# Fitting a nanobody to the helical face of ribosomal protein bL17

The surface this nanobody covers on bL17, a protein of the bacterial large ribosomal subunit, is almost entirely helical. It mixes positively charged side chains, chiefly arginines, with nonpolar ones such as isoleucine, leucine and alanine. All structures and outcomes here are computed predictions, and none has been measured in the laboratory.

Target sequence: MRHLRTGKKLGRTSKHRIAMTRNLVTSLIDEERVRTTLAKAKEVRRHAERIITIGRKGTLHARRLAAAYLMTPASVKKLIETIGPRYKDRPGGYTRILRLPPRPGDAAPMAFLELVDRDDSREKARQERRQKKQEAQGEQKTAS

Starting nanobody: EVQLVESGGGLVQAGGSLRLSCVASGIEVEYYVLAWYRQPPGNERDWVATISPDITSYADSVKGRFTVSRDNAKNTLYLQMNSLEPEDTATYYCWDFWNDIWGQGTLVTVSS

Structure prediction before any mutation:
């Protein structure tokens, strides 16, 4: 199928897509892991790798460019002061995609997009809540 | 499918002015993070200016002399260069951060 696209329609689609991607990259810098669809994870990964490459340089230019892209001052600070230095000696490959089970409603392929060697303190808290939920469901099964 | 085409380069005397244009296709300049870089002869490509929906920023060497702007209706990014000096001689490139796409460049030569 051949696609004919108008600039105005593409512009609105581009606005939403750009904002969503900037938000997901910002969240990835802040949380060091995000859950999203596999398709979004693959697309966002490229932008995330680029911003981290810029952040490794640690220059004023790098900070200014990061500020033009990331949605919050806190994420810019974290990129320059924490994330960039962490990967200073790594020539690339700062992220990984981990596939998850399909989303129940629409069976969308899901994934984590995460930083390699990430700070996993927030993930430990989420895993504890998940384990408590699974234990509660298991207890309900045995009582029935 | 994304293209950036620079124009407006040329020979100008020191103290003069020049406006570079970067016409974009496949993106909307209004929503993107775009930048100007320059490559002096025999040197690395240097950052000049960045524009995004939220901010505009400049390298210290050009601050006060150069202004980056955009015309959303023409889908064009501009670099207004005033008080040009011989050290501003370079090939000037526009860059789309989002897609990592560069234009072919436009040569600016500033004679003393």
């Amino acid at each position: 199928m051949r696609h004919l696209r108008t600039g105005k329609k593409l512009g609105r689609t581009s606005k939403h897509r750009i904002a969503m991607t900037r938000n997901l990259v910002t969240s990835l810098i802040d949380e060091e892991r995000v859950r999203t669809t596999l398709a979004k994870a693959k697309e966002v990964r490229r932008h995330a790798e680029r911003i981290i490459t810029i952040g490794r340089k640690g220059t004023l230019h790098a900070r200014r460019l990061a500020a033009a892209y990331l949605m919050t001052p806190a994420s810019v600070k974290k990129l320059i002061e924490t994330i960039g230095p962490r990967y200073k000696d790594r020539p690339g490959g700062y992220t990984r995609i981990l596939r998850l089970p399909p989303r129940p409603g629409d069976a969308a392929p899901m994934a984590f997009l995460e930083l390699v060697d990430r700070d996993d303190s927030r993930e430990k808290a989420r895993q504890e809540r998940r384990q408590k939920k699974q234990e509660a469901q298991g207890e309900q099964k045995t009582a029935s | 499918e994304v293209q950036l085409v620079e124009s407006g380069g040329g020979l100008v005397q020191a103290g003069g002015s020049l406006r570079l244009s970067c016409v974009a296709s496949g993106i909307e300049v209004e929503y993107y993070v775009l930048a100007w870089y320059r490559q002096p002869p025999g040197n690395e490509r240097d950052w000049v200016a960045t524009i995004s929906p939220d901010i505009t920023s400049y390298a210290d060497s050009v601050k006060g002399r150069f202004t980056v702007s955009r015309d959303n209706a023409k889908n064009t990014l501009y670099l207004q260069m005033n008080s040009l000096e011989p050290e501003d001689t370079a090939t000037y490139y526009c860059w789309d951060f989002w897609n990592d796409i560069w234009g072919q460049g436009t040569l600016v030569t500033v004679s003393s």

Residues are numbered sequentially along each chain, without an antibody numbering scheme. In the starting model, CDR1 lies against target K15, I18, A68 and Y69. CDR2 and the nearby framework reach target R22 and the stretch from H61 to A68, while CDR3 gathers around target R50.

Each trial mutates the nanobody and is compared with the parent sequence, meaning the best design up to that point.

## Trial 1: D54→T and D100→K

Together, D54→T and D100→K are expected to hurt binding. In the parent, binder D54 forms a salt bridge with target R22, and binder D100 forms another with target R50. The variant has no reliable modelled pose. Threonine removes one negative charge and lysine reverses the other, which plausibly suits these arginines poorly. The starting design remains the parent.

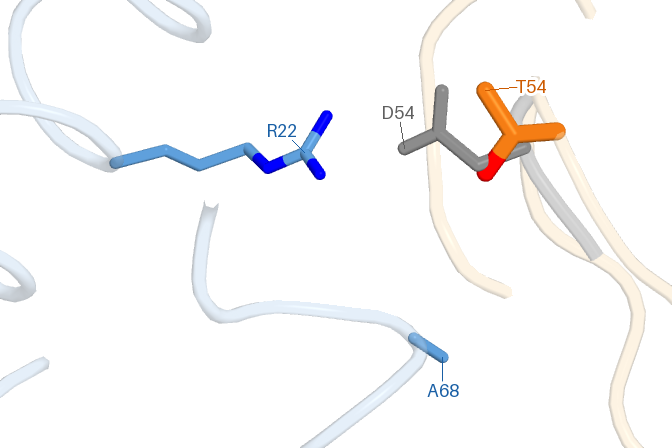
D54→T laid onto the parent's pose near target R22 and A68, with the old side chain gray, the new one orange and target residues blue. Here and below, any dashes link polar atoms that lie close in one sampled model; the text counts only contacts that most of the models share.

## Trial 2: D54→E and D100→N

The pair D54→E and D100→N is expected to help. Binder E54 keeps the salt bridge to target R22, while binder N100 rests against target R50 without the former charge pairing. That second salt bridge therefore appears dispensable. Glutamate's longer reach may suit R22, but neither mutation is tested alone. Both enter the parent sequence.

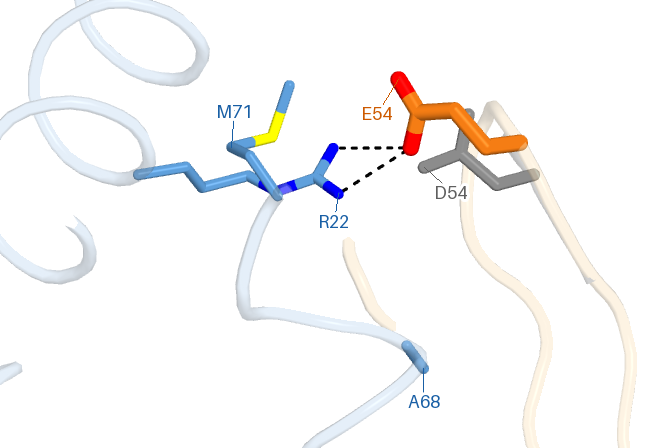
D54→E beside target R22, A68 and M71.

## Trial 3: E28→Y and S52→D

Combining E28→Y with S52→D is expected to hurt greatly, and the variant cannot be placed with confidence. Binder E28 only grazes target L10 and G11 in the parent, whereas binder S52 sits against target A68 and hydrogen-bonds to its backbone. A charged aspartate may fit that close site badly, although the bulky tyrosine could also be responsible. Neither is kept.

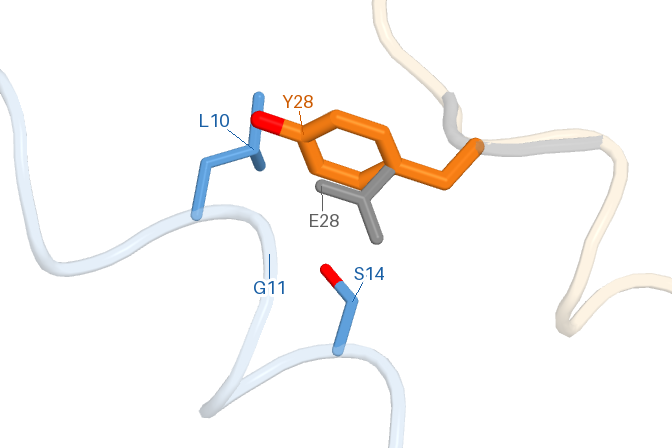
E28→Y laid onto the parent's pose near target L10, G11 and S14.

## Trial 4: W98→D and N100→Y

W98→D with N100→Y is also expected to hurt badly. In the parent, binder W98 spreads across target R17, I18, T21 and H47 and makes a backbone hydrogen bond to target R50, which binder N100 also touches. No dependable pose emerges for the variant, so a misplaced charge at 98 cannot be distinguished from excess bulk at 100. The parent stands.

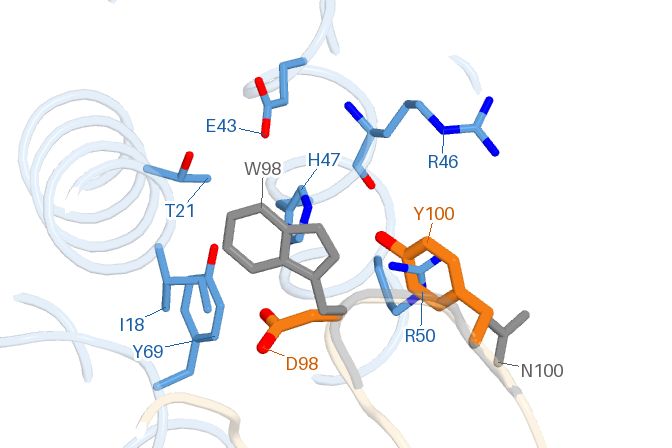
W98→D and N100→Y laid onto the parent's pose, with target I18, T21, H47 and R50 among the residues drawn.

## Trial 5: F97→D and N100→E

A large setback is expected from F97→D and N100→E, which leave the pose uncertain. The parent's F97 nestles among target R50, I51, I54 and Y69, with N100 also against R50. Although both replacements are acidic and an arginine is close, aspartate probably cannot substitute for a ring in such nonpolar surroundings. The pair is discarded.

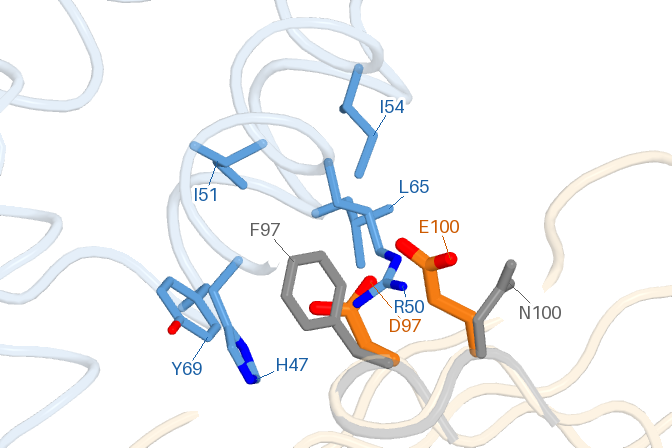
F97→D and N100→E laid onto the parent's pose near target R50, I51, I54 and Y69.

## Trial 6: W98→Q

On its own, W98→Q is expected to make little difference. Tryptophan's contacts with target R17, I18, T21 and H47 disappear, as does the backbone hydrogen bond to R50, and glutamine leans on target Y69 instead. A residue can thus touch a broad area without being essential. With no clear gain, the parent keeps W98.

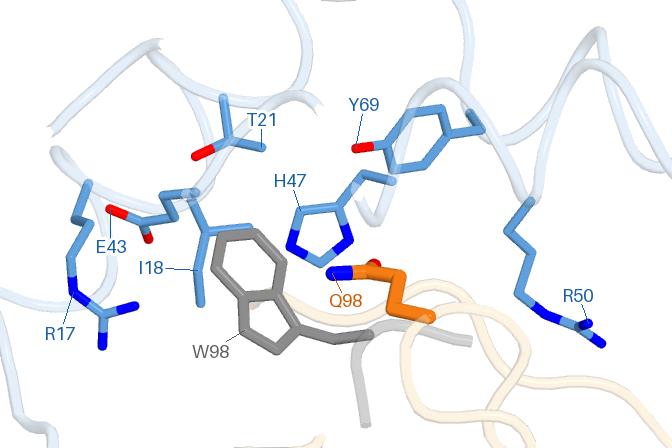
W98→Q among target R17, I18, T21, H47, R50 and Y69.

## Trial 7: Y32→F and V33→A

Making Y32→F and V33→A together is expected to hurt severely. In the parent, binder Y32 lies on target I18, and binder V33 on target A68 and Y69. The variant lacks a trustworthy pose. One mutation removes a hydroxyl and the other trims a nonpolar side chain, so either polar bonding or close packing may suffer. Both are dropped.

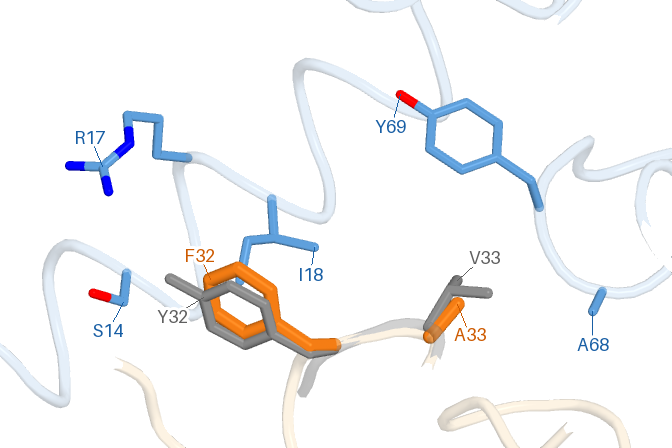
Y32→F and V33→A laid onto the parent's pose near target R17, I18, A68 and Y69.

## Trial 8: I55→V and W98→S

I55→V and W98→S are expected to help as a pair. Binder V55 stays against target A68 but loses isoleucine's contact with A67. Binder S98 gives up tryptophan's broad packing and makes backbone hydrogen bonds to target H47 as well as R50. A smaller residue may let CDR3 settle against this helix, though the valine could contribute too. Both are carried forward.

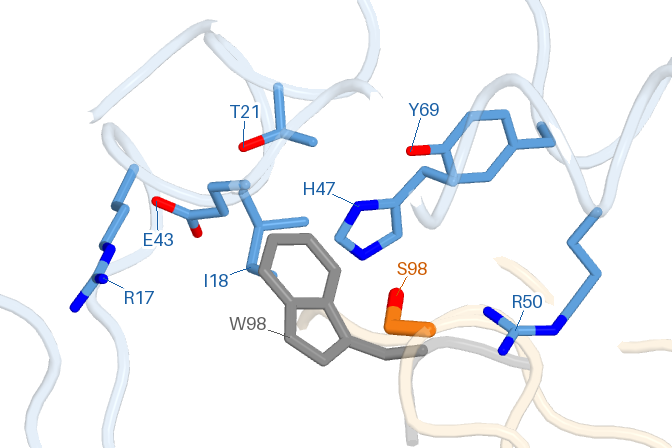
W98→S with target R17, I18, H47 and R50 among its neighbours.

## Trial 9: F97→A

The single mutation F97→A is expected to hurt greatly. Alanine removes the ring that lies among target R50, I51, I54 and Y69, and the model no longer settles on a convincing pose. Since nothing else changes, binder F97 looks like an anchor of the interface, and it stays.

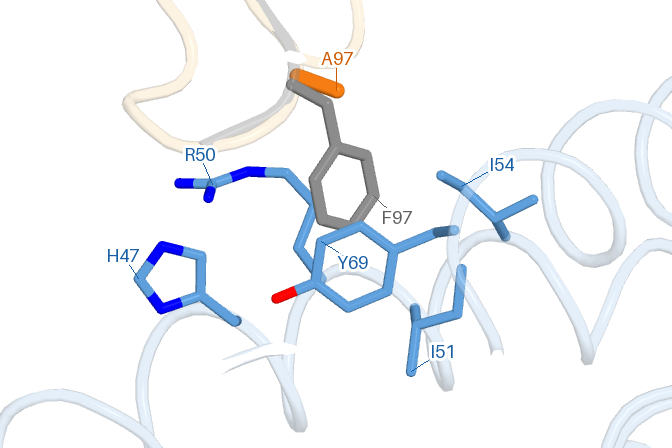
F97→A laid onto the parent's pose near target H47, R50, I51, I54 and Y69.

## Trial 10: Y32→L

Y32→L alone is expected to do substantial harm. Tyrosine rests on target I18, whereas leucine scarcely reaches it. Nonpolar character is apparently insufficient here, and tyrosine's length, flat ring or hydroxyl may be needed. The parent retains Y32.

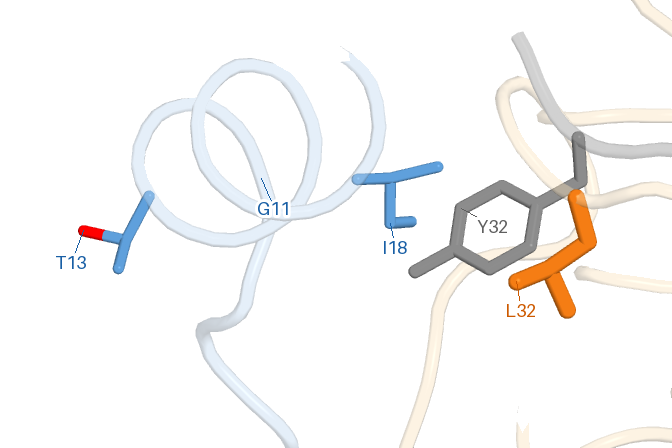
Y32→L near target G11, T13 and I18.

## Trial 11: G26→F and Y31→D

Pairing G26→F with Y31→D is expected to hurt considerably. Binder position 26 has no stable target contact before or after. Binder D31 touches target K15 as tyrosine does, but gains no salt bridge, and binder S57 loses its contact with target R64. These modest changes do not explain so large an effect, though replacing a flexible glycine could strain CDR1. Neither mutation survives.

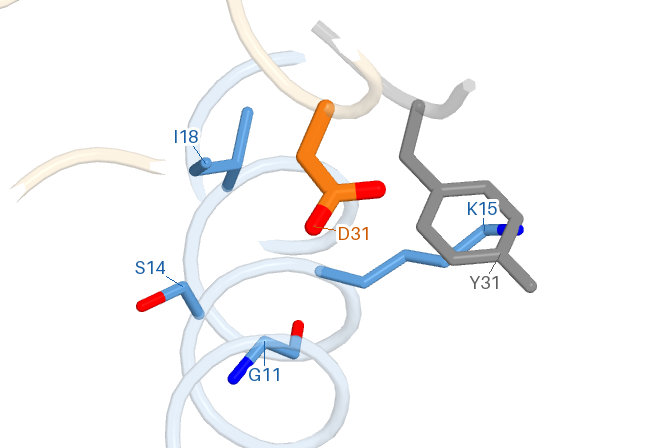
Y31→D beside target G11, S14, K15 and I18.

## Trial 12: Y32→H and E54→V

Y32→H together with E54→V is expected to hurt a great deal. Histidine preserves the contact with target I18, but valine loses the salt bridge to target R22 and only brushes R22, A67 and A68. The missing charge pair is a plausible cause, although histidine may also be an inadequate stand-in for tyrosine. The parent is unchanged.

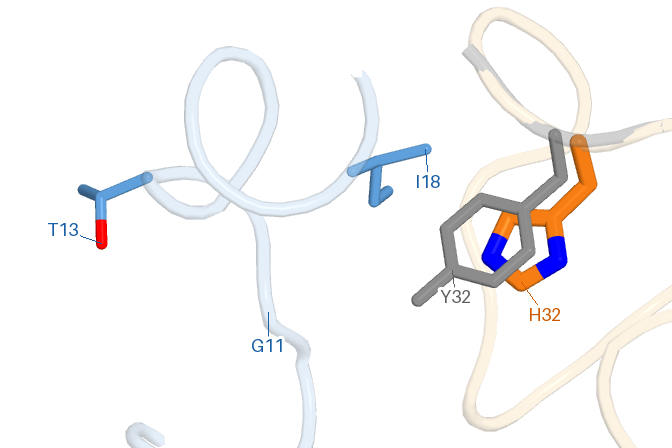
Y32→H near target G11, T13 and I18.

## Trial 13: Y31→W and S52→R

With Y31→W and S52→R, the change is expected to hurt heavily, and no credible pose is found. The parent's Y31 lies on target K15, and its S52 hydrogen-bonds to the backbone of target A68. Both replacements add bulk, and arginine brings positive charge to an already basic surface. Crowding or repulsion could be responsible, and the variant is set aside.

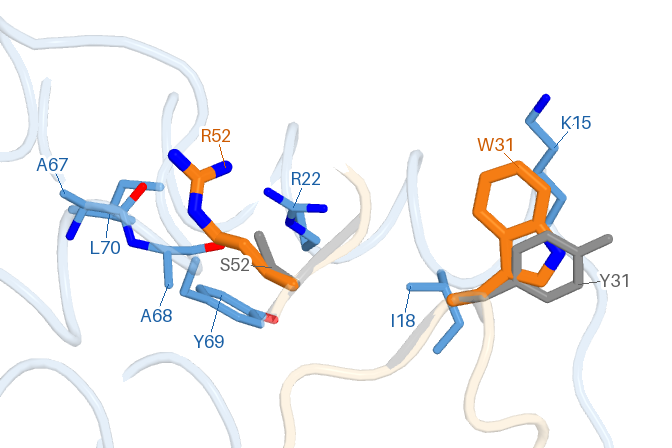
Y31→W and S52→R laid onto the parent's pose, with target K15, R22 and A68 among the residues drawn.

## Trial 14: T50→V

T50→V is expected to help greatly. In the parent, binder T50 makes only glancing contact with target L65 and A68, while valine packs against both. The two side chains are similar in shape, but valine has a methyl in place of the hydroxyl. This probably spares a polar group from a nonpolar patch. V50 joins the parent sequence.

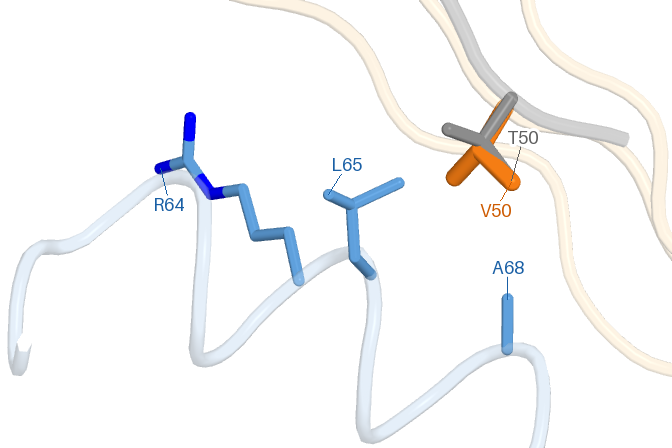
T50→V facing target R64, L65 and A68.

## Trial 15: V33→P and Y58→F

The combination of V33→P and Y58→F is expected to hurt. Proline keeps valine's contacts with target R22 and Y69 but exchanges A68 for I18. Binder F58 preserves the backbone hydrogen bond to target R64.

Elsewhere, binder E28 trades its hydrogen bond with target S14 for contact and a backbone bond with G11. Binder Y32 gains target S14, and binder F97 loses target H47. This pattern suggests that proline shifts CDR1, though the lost hydroxyl at 58 may matter too. Neither is retained.

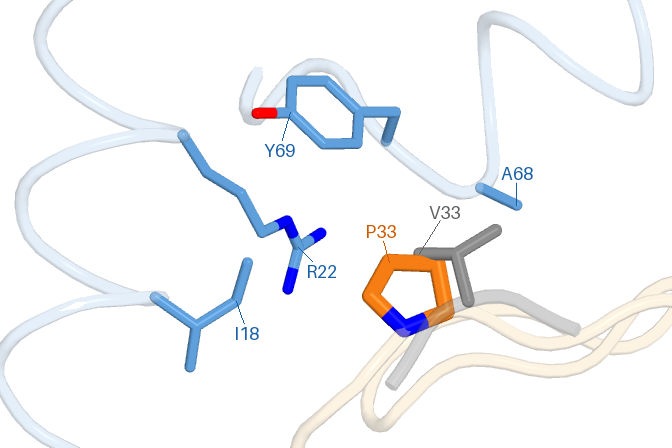
V33→P among target I18, R22, A68 and Y69.

## Trial 16: F97→Y

Even the conservative F97→Y is expected to hurt sharply, leaving no reliable pose. Phenylalanine is surrounded by target H47, R50, I51, I54 and Y69. Tyrosine adds only a hydroxyl, so the site may lack either room or a hydrogen-bonding partner for it. F97 remains.

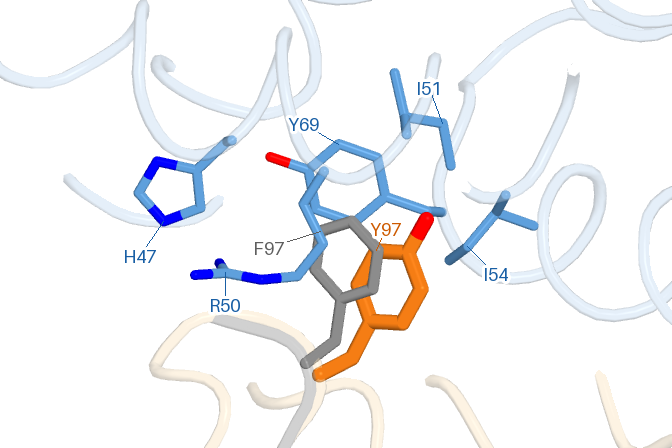
F97→Y laid onto the parent's pose near target H47, R50, I51, I54 and Y69.

## Trial 17: P53→Q and F97→I

P53→Q with F97→I is expected to hurt. Binder position 53 loses its faint contact with target R22. Binder I97 keeps the backbone hydrogen bond to target R50 but none of the ring's packing, and binder W95 also loses contact with R50. Isoleucine seems not to fill the site as phenylalanine does, although the two mutations are not separated. The parent sequence is kept.

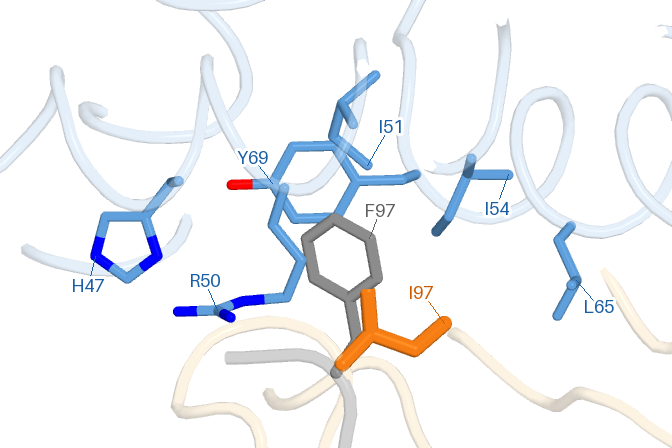
F97→I among target H47, R50, I51, I54, L65 and Y69.

## Trial 18: E54→L and S57→T

A large penalty is expected from E54→L and S57→T. Binder L54 lies against target R22 and M71 but cannot form a salt bridge. Binder T57 packs on target R64, which serine only skims. Binder Y31 gains target G11, while binder F97 loses target H47. The added packing appears not to compensate for the lost charge pair, and both mutations are rejected.

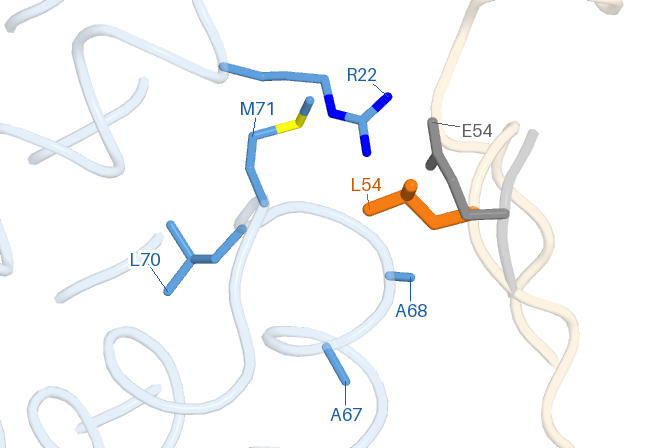
E54→L beside target R22, A67, A68, L70 and M71.

## The resulting design

The best design comes from trial 14 and carries T50→V, D54→E, I55→V, W98→S and D100→N. It is predicted to bind far better than the starting nanobody, and its modelled interface is a confident one.

Final nanobody: EVQLVESGGGLVQAGGSLRLSCVASGIEVEYYVLAWYRQPPGNERDWVAVISPEVTSYADSVKGRFTVSRDNAKNTLYLQMNSLEPEDTATYYCWDFSNNIWGQGTLVTVSS

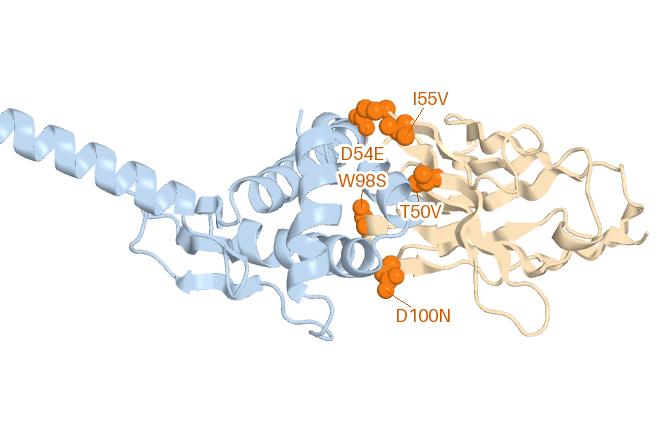
The whole final complex, with the target pale blue, the binder pale orange and side chains that differ from the start shown as orange spheres.

## What this target wants from a binder

The predictions favor close nonpolar fits at two sites. Binder position 97 wants phenylalanine among target H47, R50, I51, I54 and Y69, where both alanine and tyrosine fare badly. Binder position 50 prefers valine to threonine against target L65 and A68. In CDR1, tyrosine is favored at 32, lying on target I18 and hydrogen-bonding to target R17 in the final model.

An acidic residue at binder position 54 appears valuable for pairing with target R22. Every variant without one does worse, though each carries a second mutation. Similarly paired evidence supports keeping binder Y31, V33 and the small S52. The framework contacts of binder W47 with target H61 and R64, and of binder D60 with R64, are present in both the starting and final models but remain untested.

Binder positions 98 and 100 can do with small, neutral, polar residues, needing neither a large ring nor a salt bridge. The predictions argue against shrinking the anchor at 97 or making it polar, and they suggest caution with charge or bulk at 52. Adding acid simply because the target is basic is not enough, since each side chain must also fit its immediate surroundings.